Scientist: The target is UPF0738 protein A6K24_07015 from Metabacillus.

Target sequence: MNKRVELTKAMIDNNSLILHPESNSIEMQGLQAKGQMLVDSDQLAFIYILETADEFVYAGLPHTIWTELREAKDKGLKVILQIKEQNLELVELFDELDYLLENIKGNANYGEEMEKKVVELFSLT

Starting binder: MTEEKAVEQVRELLGSDVAIISAKLVGNVLHVEVEKGGKIQSFELMFDPDNEDRPAPHLFGIKESN

In silico complex, binder last:
């Protein structure tokens, strides 16, 4: 099984969007942000790719945090993954997200539910 | 979408030097295995057949290779 970590906790703090993993199963040491994203239509999530020397780690951004993600995107905030008071900036996230949103809007290849959620929660027209 | 183009997208996502163990494009779905740190990760990427310039692939299945 590939390493997947769900970032289910989101809050805006001091001009940053702070994301936390649902569990404490991942450590910050050696973790790097790759600035690349994917879509997970089955789980209604975006995926941000992280990396260590030994593995790729797929950080899930589930639809349950998209309201905060949209607010942070609209305000141009930094996005920070926080694990045990250590911070990692998720660089390029909004640039990658903008590209994915553009491709999903009006595109049946992503599935009807994914398109509807994206349009609704990111206020696309 | 050719298998070669699909493999190039994996390198854009995971790095140009990623160790690709196997790759097979079936329709618009690439079945791929990569190696990192002595571990193999396998997954399926679905590509949008209508956008060949920079497809936004779906990750709709991750299979553990035992």
């Amino acid at each position: 099984m590939n390493k997947r970590v769900e970032l289910t906790k989101a809050m805006i703090d001091n001009n940053s969007l702070i994301l936390h993993p649902e569990s404490n199963s991942i450590e910050m040491q050696g973790l790097q942000a790759k600035g690349q994203m994917l879509v997970d239509s089955d789980q209604l999530a975006f995926i941000y790719i992280l990396e260590t020397a030994d593995e790729f780690v797929y950080a899930g951004l589930p639809h349950t945090i998209w309201t905060e993600l949209r607010e942070a995107k609209d305000k141009g905030l930094k996005v920070i993954l926080q694990i045990k008071e250590q911070n990692l900036e998720l660089v390029e996230l909004f640039d990658e997200l903008d590209y994915l949103l553009e491709n999903i809007k009006g595109n049946a290849n992503y599935g009807e539910e994914m398109e509807k959620k994206v349009v609704e929660l990111f206020s696309l027209t | 979408m050719t298998e070669e183009k699909a493999v190039e997208q994996v390198r854009e996502l995971l790095g140009s030097d990623v160790a690709i163990i196997s790759a097979k494009l079936v329709g618009n779905v690439l079945h791929v295995e990569v190696e990192k740190g002595g571990k193999i990760q396998s997954f399926e990427l679905m590509f949008d057949p209508d956008n060949e310039d920079r497809p936004a692939p779906h990750l709709f299945g991750i299979k553990e290779s035992n």

Colleague: The structures and outcomes here are computed predictions, not measurements, and real binding may differ.

Scientist: Give me a call on editing binder leucine 14 to isoleucine and arginine 54 to asparagine: keep, cut, or indifferent?

Colleague: Cut; predicted binding worsens greatly. In the starting design, our reference, Leu14 rests against target Ile49 and Phe56, and Arg54 against target Tyr99. The variant cannot be placed reliably, so neither edit can be singled out.

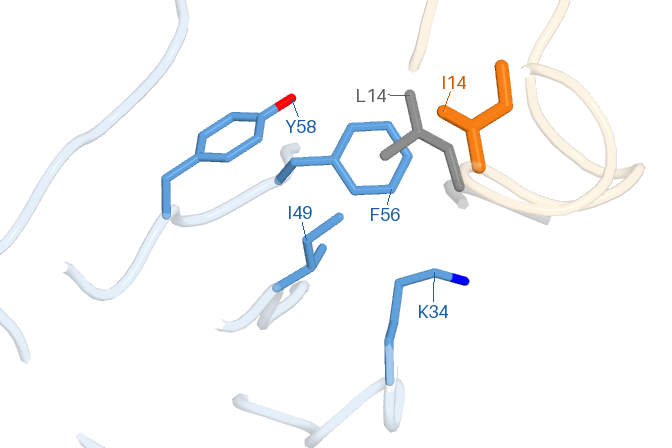
Leucine 14 to isoleucine, old side chain gray and new orange, with target Lys34, Ile49, Phe56 and Tyr58 in blue. Here and below, any dashes link polar atoms that lie close in one sampled model; the text follows the consensus of the predictions, so the two can differ.

Scientist: True or false: glycine 15 to serine with serine 42 to alanine changes binding very little.

Colleague: False; modelled binding deteriorates sharply, leaving no trustworthy pose. In the reference, Gly15 grazes target Lys34 and Ser42's backbone hydrogen-bonds to target Asn2. Alanine could retain that bond, so these contacts explain little.

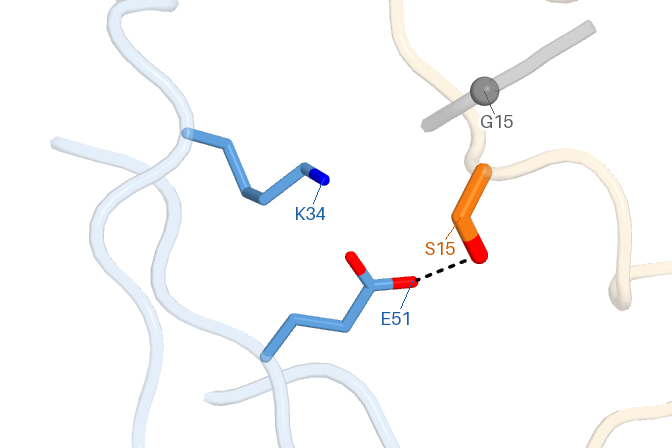
Glycine 15 to serine, with target Lys34 and Glu51.

Scientist: Sort aspartate 48 to leucine with aspartate 50 to serine: stronger binder, weaker binder, or no change?

Colleague: Much weaker, by prediction. Loop position 48 trades hydrogen bonds to target Asn107 and Asn109 for contact with Tyr110, and position 50 loses its faint contact. The target's amides may need a polar partner.

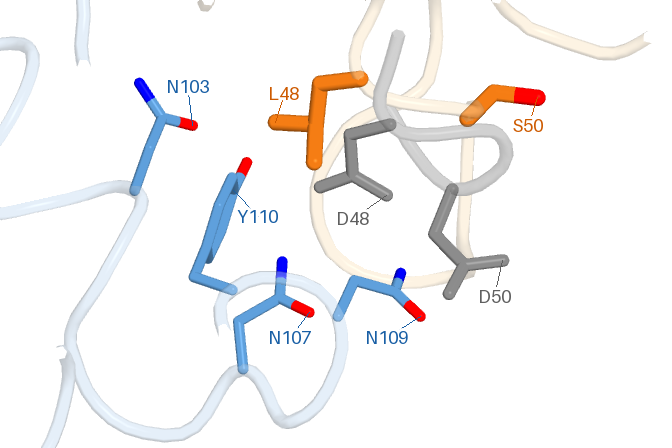
Aspartate 48 to leucine and aspartate 50 to serine, with target Asn107, Asn109 and Tyr110.

Scientist: Should I expect glutamine 41 to glutamate with histidine 58 to isoleucine to leave binding intact, or change it?

Colleague: Expect a change for the better; this becomes the reference. Strand position 41 exchanges a hydrogen bond to target Phe56's backbone for bonds to Asn2 and Tyr58, plausible donors for a carboxylate. Binder Ile58 meets target Tyr110, as histidine does. Either edit could be responsible.

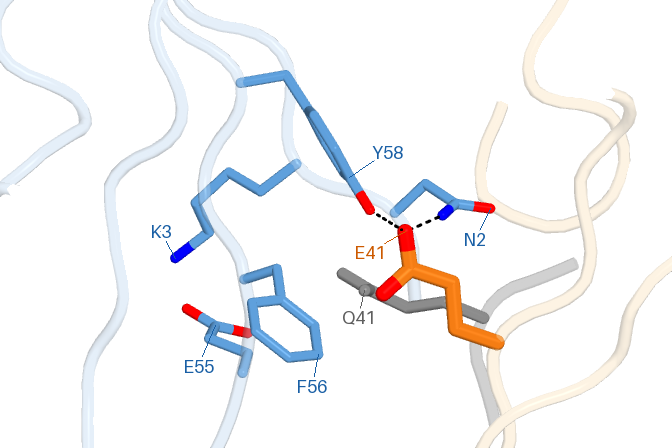
Glutamine 41 to glutamate, with target Asn2, Phe56 and Tyr58.

Scientist: Proline 55 to leucine and alanine 56 to glutamate: keep, cut, or indifferent?

Colleague: Cut; computed binding falls steeply, with no dependable placement. Both original loop residues contact target Tyr99. Losing proline's rigidity or putting a charge beside that ring might be costly.

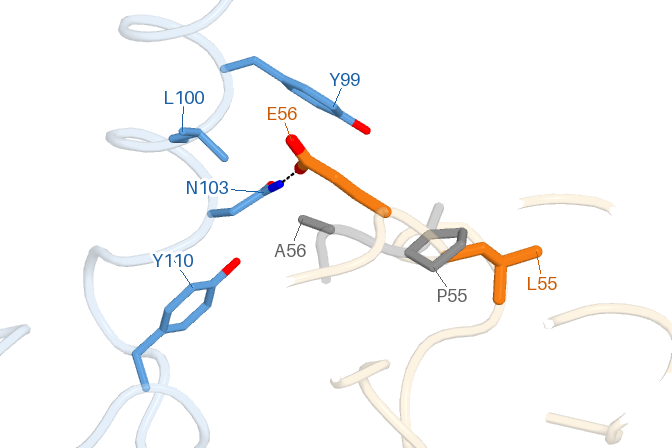
Proline 55 to leucine and alanine 56 to glutamate, with target Tyr99, Leu100 and Tyr110.

Scientist: True or false: binding hardly moves with glutamate 12 to valine, lysine 36 to glutamate, glutamate 41 to lysine and proline 55 to asparagine.

Colleague: False; predicted binding is far worse and the pose uncertain. The reference pairs Lys36 with target Glu51 in a salt bridge, and Glu41 with target Asn2 and Tyr58. Reversing those charges could spoil both, though the other edits may contribute.

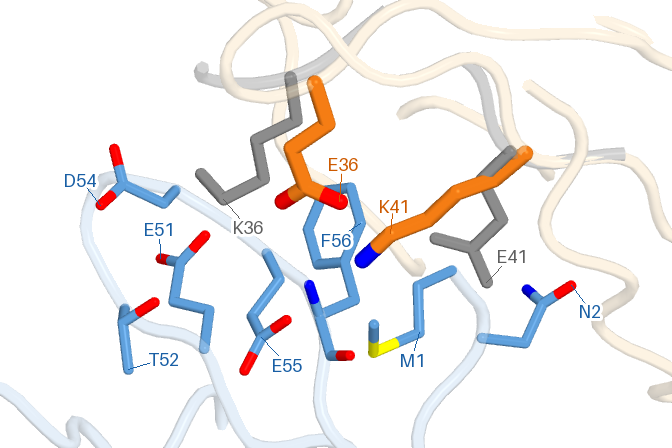
Lysine 36 to glutamate and glutamate 41 to lysine, overlaid on the earlier pose, with target Asn2, Glu51 and Phe56.

Scientist: Which bin for isoleucine 58 to methionine with glutamate 64 to lysine: stronger, weaker, or unchanged?

Colleague: Far weaker, as modelled. Met58 reaches target Asn109 as well as Tyr110, Lys64 only brushes the target's N-terminus, and binder Glu41 stops packing against target Tyr58. These shifts hardly explain so large a drop.

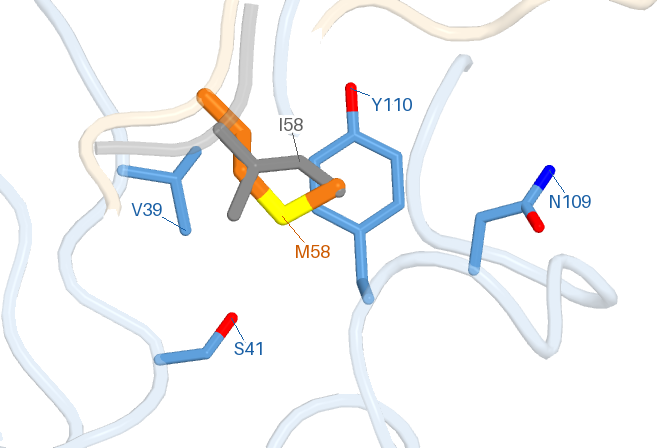
Isoleucine 58 to methionine, with target Asn109 and Tyr110.

Scientist: Do phenylalanine 60 to isoleucine and glycine 61 to asparagine leave binding intact, or change it?

Colleague: They improve predicted binding, and both enter the reference. Neither position contacts the target steadily, before or after. Binder Ala56, however, gains backbone hydrogen bonds to target Tyr99 and Asn103 and packing against Tyr110, while binder Glu41 loses its bond to target Asn2. The benefit may be indirect, through the loop's seating.

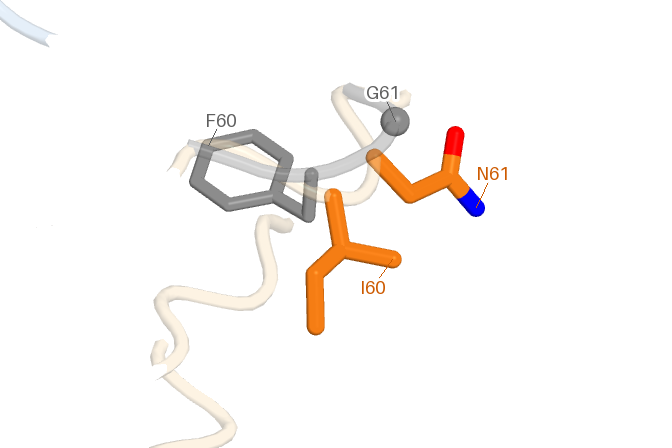
Phenylalanine 60 to isoleucine and glycine 61 to asparagine, with no target residue near enough to draw.

Scientist: Your call on lysine 36 to asparagine with alanine 56 to isoleucine: keep, cut, or indifferent?

Colleague: Cut; expected binding worsens. Asn36 finds new hydrogen bonds but gives up the salt bridge to target Glu51. Ile56 reaches target Leu38 but loses backbone bonds to Tyr99 and Asn103. The binder's first helix also sheds contacts, so several causes are possible.

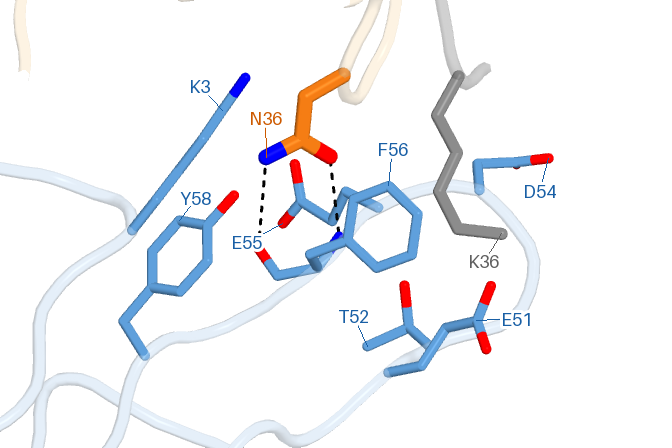
Lysine 36 to asparagine, with target Lys3, Glu51, Glu55 and Phe56.

Scientist: True or false: leucine 13 to serine with glutamate 64 to isoleucine makes little difference.

Colleague: False; computed binding deteriorates badly. Leu13 nestles against target Leu38 and Ile49, which serine only skims, and binder Leu14 and Val18 lose target Phe56. Ile64 gains packing on target Met1 and Asn2, apparently too little to offset the loosened hydrophobic patch.

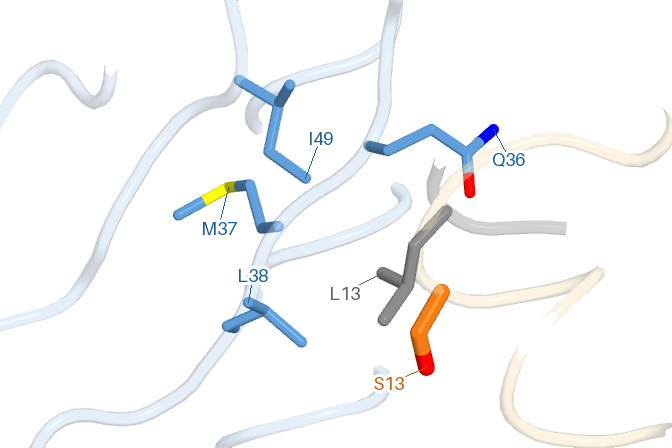
Leucine 13 to serine, with target Leu38 and Ile49.

Scientist: Sort leucine 45 to arginine with proline 55 to phenylalanine: stronger, weaker, or no change?

Colleague: Much weaker in prediction, with no reliable pose. Leu45 sits at the edge of target Leu38, where a charge may be unwelcome. Pro55's backbone bonds to target Tyr99, and replacing it could reshape the loop.

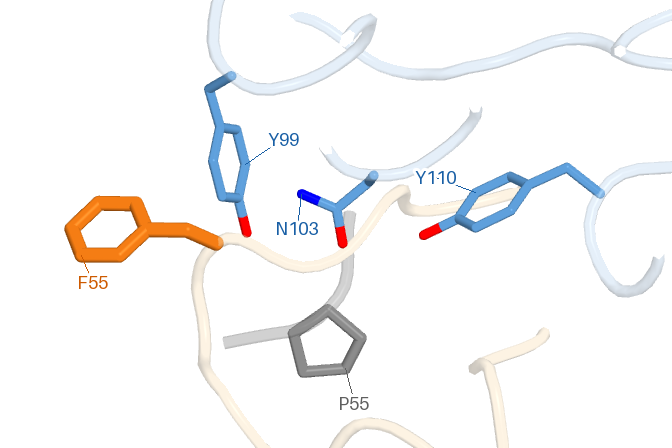
Proline 55 to phenylalanine, overlaid on the earlier pose, with target Tyr99, Asn103 and Tyr110.

Scientist: Should binding stay intact or change with leucine 13 to aspartate, leucine 14 to glutamate, arginine 54 to serine and proline 57 to glycine?

Colleague: Expect a large change for the worse, without a credible placement. The leucines cover target Leu38, Ile49 and Phe56, likely poor surroundings for acids. The loop edits may also disturb backbone bonds to target Tyr99 and Val39.

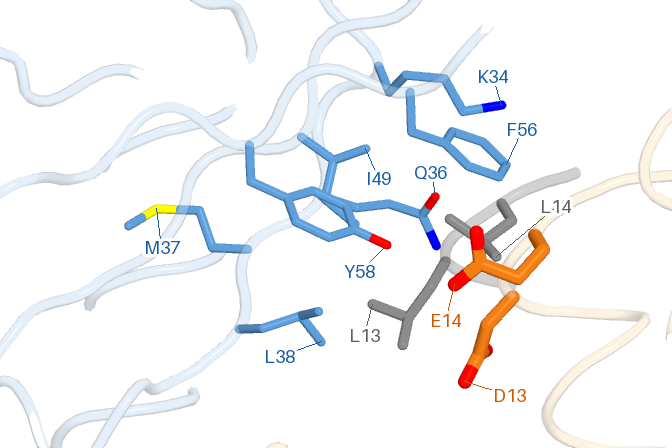
Leucine 13 to aspartate and leucine 14 to glutamate, with target Leu38, Ile49 and Phe56.

Scientist: Keep, cut, or indifferent on glutamate 41 to glutamine with proline 55 to glutamate?

Colleague: Cut; modelled binding worsens. Gln41 leaves target Tyr58 for Asn2 and Phe56. Glu55 makes no lasting contact, and binder positions 54 through 56 lose their backbone bonds to target Tyr99. New bonds elsewhere seem not to compensate.

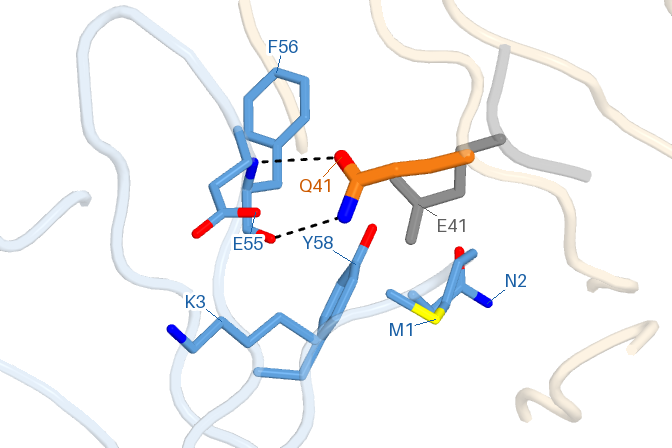
Glutamate 41 to glutamine, with target Asn2, Phe56 and Tyr58.

Scientist: True or false: leucine 59 to isoleucine with glutamate 64 to aspartate changes binding very little.

Colleague: False; predicted binding drops heavily. Leu59 pairs its backbone with target Val39 and touches Ile47, whereas Ile59 meets target Ser41 instead. Asp64 gains contacts with target Met1 and Asn2. The lost strand pairing may matter, though neither edit is isolated.

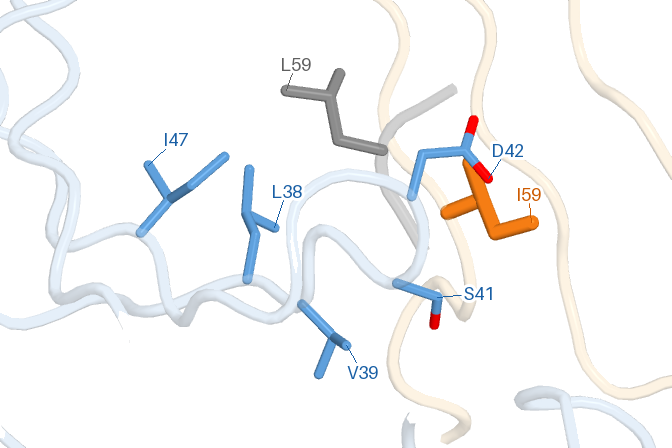
Leucine 59 to isoleucine, with target Val39, Ser41 and Ile47.

Scientist: Stronger, weaker, or unchanged: glutamine 9 to histidine, leucine 14 to tyrosine, alanine 56 to isoleucine and glutamate 64 to isoleucine?

Colleague: Stronger, as computed; all four join the reference. Tyr14 retains leucine's contacts and adds packing and a hydrogen bond with target Tyr58. Ile56 lies against target Leu38, Tyr99 and Leu100, Ile64 meets target Met1, and His9 has no steady partner. Binder Arg54 gains a salt bridge to target Glu96. Both isoleucines also appear in losing variants, so a group's result is no verdict on each member.

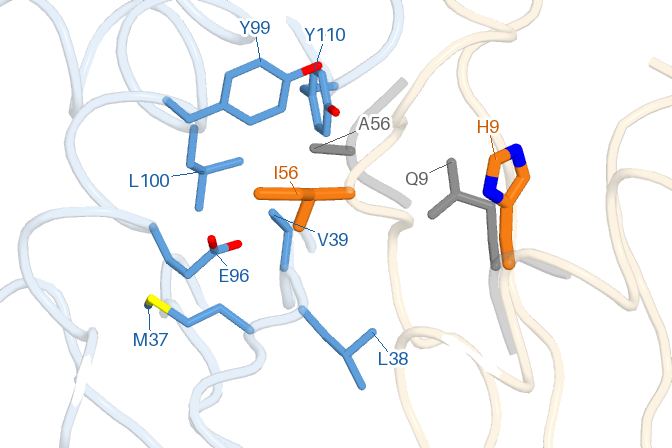
Alanine 56 to isoleucine and glutamine 9 to histidine, with target Leu38, Tyr99 and Leu100.

Scientist: Should glutamate 12 to arginine with phenylalanine 43 to leucine leave binding intact, or change it?

Colleague: Change it, for the better, in the prediction; this is now the reference. Before and after, position 12 just grazes target Gln36 and position 43 target Tyr58. The contacts don't explain the gain.

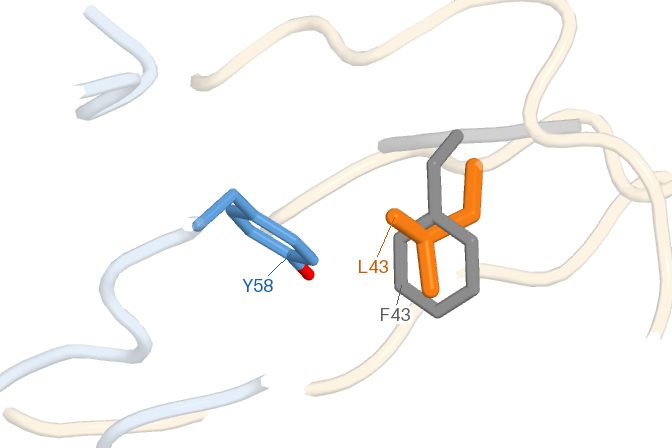
Phenylalanine 43 to leucine, with target Tyr58.

Scientist: Give me a call on leucine 43 to serine, aspartate 48 to glutamate, asparagine 51 to glutamine and leucine 59 to valine.

Colleague: Cut; expected binding is far worse. Glu48 loses the hydrogen bond to target Asn109, and Gln51 those to target Tyr99 and Asn103, suggesting that side-chain length matters here. Ser43 loses touch with the target, while Val59 preserves leucine's contacts.

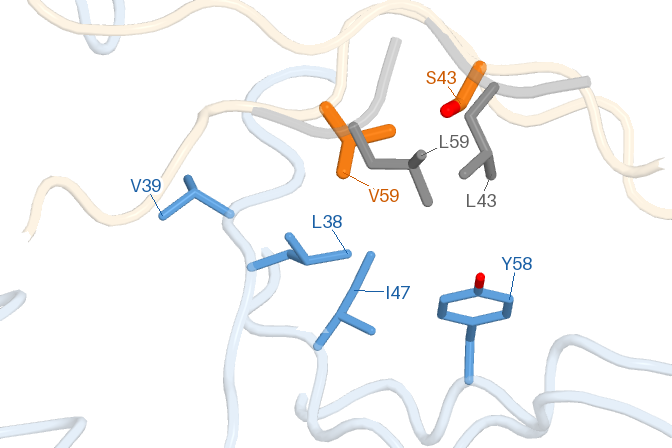
Leucine 59 to valine and leucine 43 to serine, with target Leu38, Val39, Ile47 and Tyr58.

Scientist: True or false: little changes with leucine 13 to phenylalanine, glycine 15 to arginine, glutamate 41 to serine and aspartate 48 to leucine.

Colleague: False; modelled binding deteriorates greatly. Phe13 touches more of the target, Arg15 bonds to target Lys34's backbone, and Ser41 retains target Tyr58. But Leu48 again forfeits hydrogen bonds to target Asn107 and Asn109, and binder Tyr14 loses its bond to target Lys34. Such losses may outweigh the added contact.

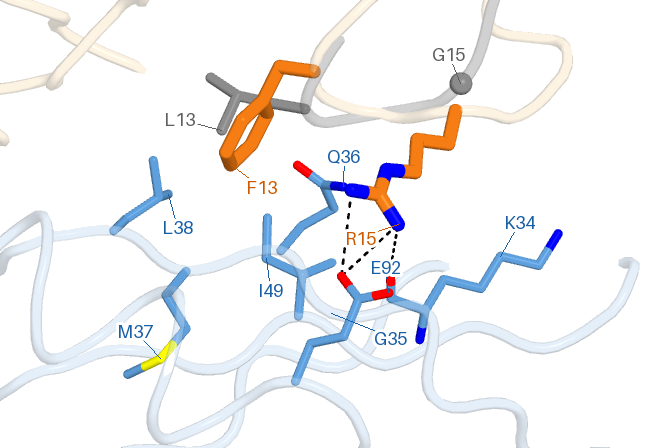
Leucine 13 to phenylalanine and glycine 15 to arginine, with target Lys34, Gln36, Leu38 and Ile49.

Scientist: Sort leucine 13 to arginine with leucine 45 to asparagine: stronger, weaker, or no change?

Colleague: Far weaker by prediction, with the pose unresolved. Both leucines border target Leu38, Leu45 only lightly, and polar replacements probably suit that oily surface poorly.

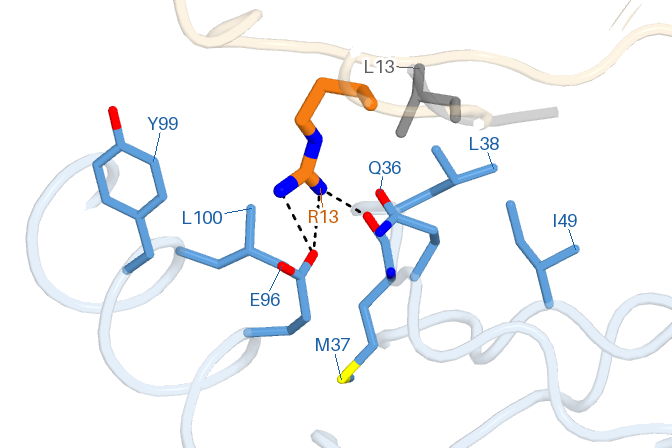
Leucine 13 to arginine, with target Leu38, Ile49 and Glu96.

Scientist: Which design comes out best overall?

Colleague: The reference that gains Arg12 and Leu43. It also carries His9, Tyr14, Glu41, Ile56, Ile58, Ile60, Asn61 and Ile64. Its interface is confidently modelled, and its predicted binding is far better than the starting design's.

Final binder: MTEEKAVEHVRRLYGSDVAIISAKLVGNVLHVEVEKGGKIESLELMFDPDNEDRPIPILINIKISN

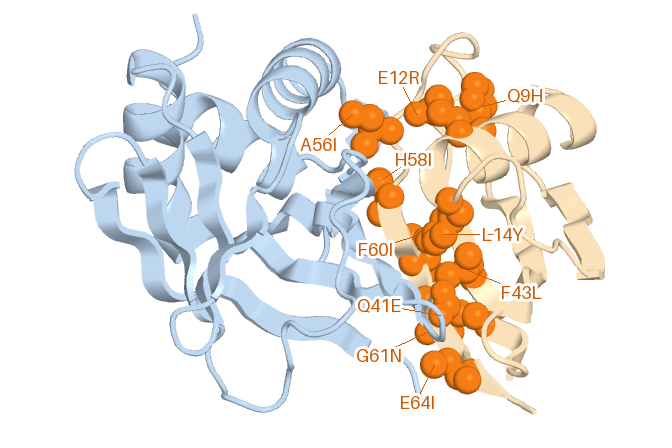
The final complex, target pale blue and binder pale orange, with side chains that differ from the start as orange spheres.

Scientist: What does this target want from a binder?

Colleague: The edits come in groups, so individual preferences are inferences. The predictions favor nonpolar cover for target Leu38, Ile49 and Phe56, supplied by binder Leu13, Tyr14, Val18, Ile56 and Leu59, with binder Pro57 and Leu59 pairing backbones with target Val39.

Around that patch they favor well-matched polar partners: binder Lys36 for target Glu51, Tyr14 and Glu41 for target Tyr58, and Arg54 for target Glu96. Short side chains seem to suit the loop's hydrogen bonds, with Asp48 serving target Asn107 and Asn109, and Asn51 serving target Tyr99 and Asn103.

They disfavor variants that make binder position 13 polar, remove the positive charge at 36, replace Pro55 or Leu59, or give position 48 a longer or oily side chain.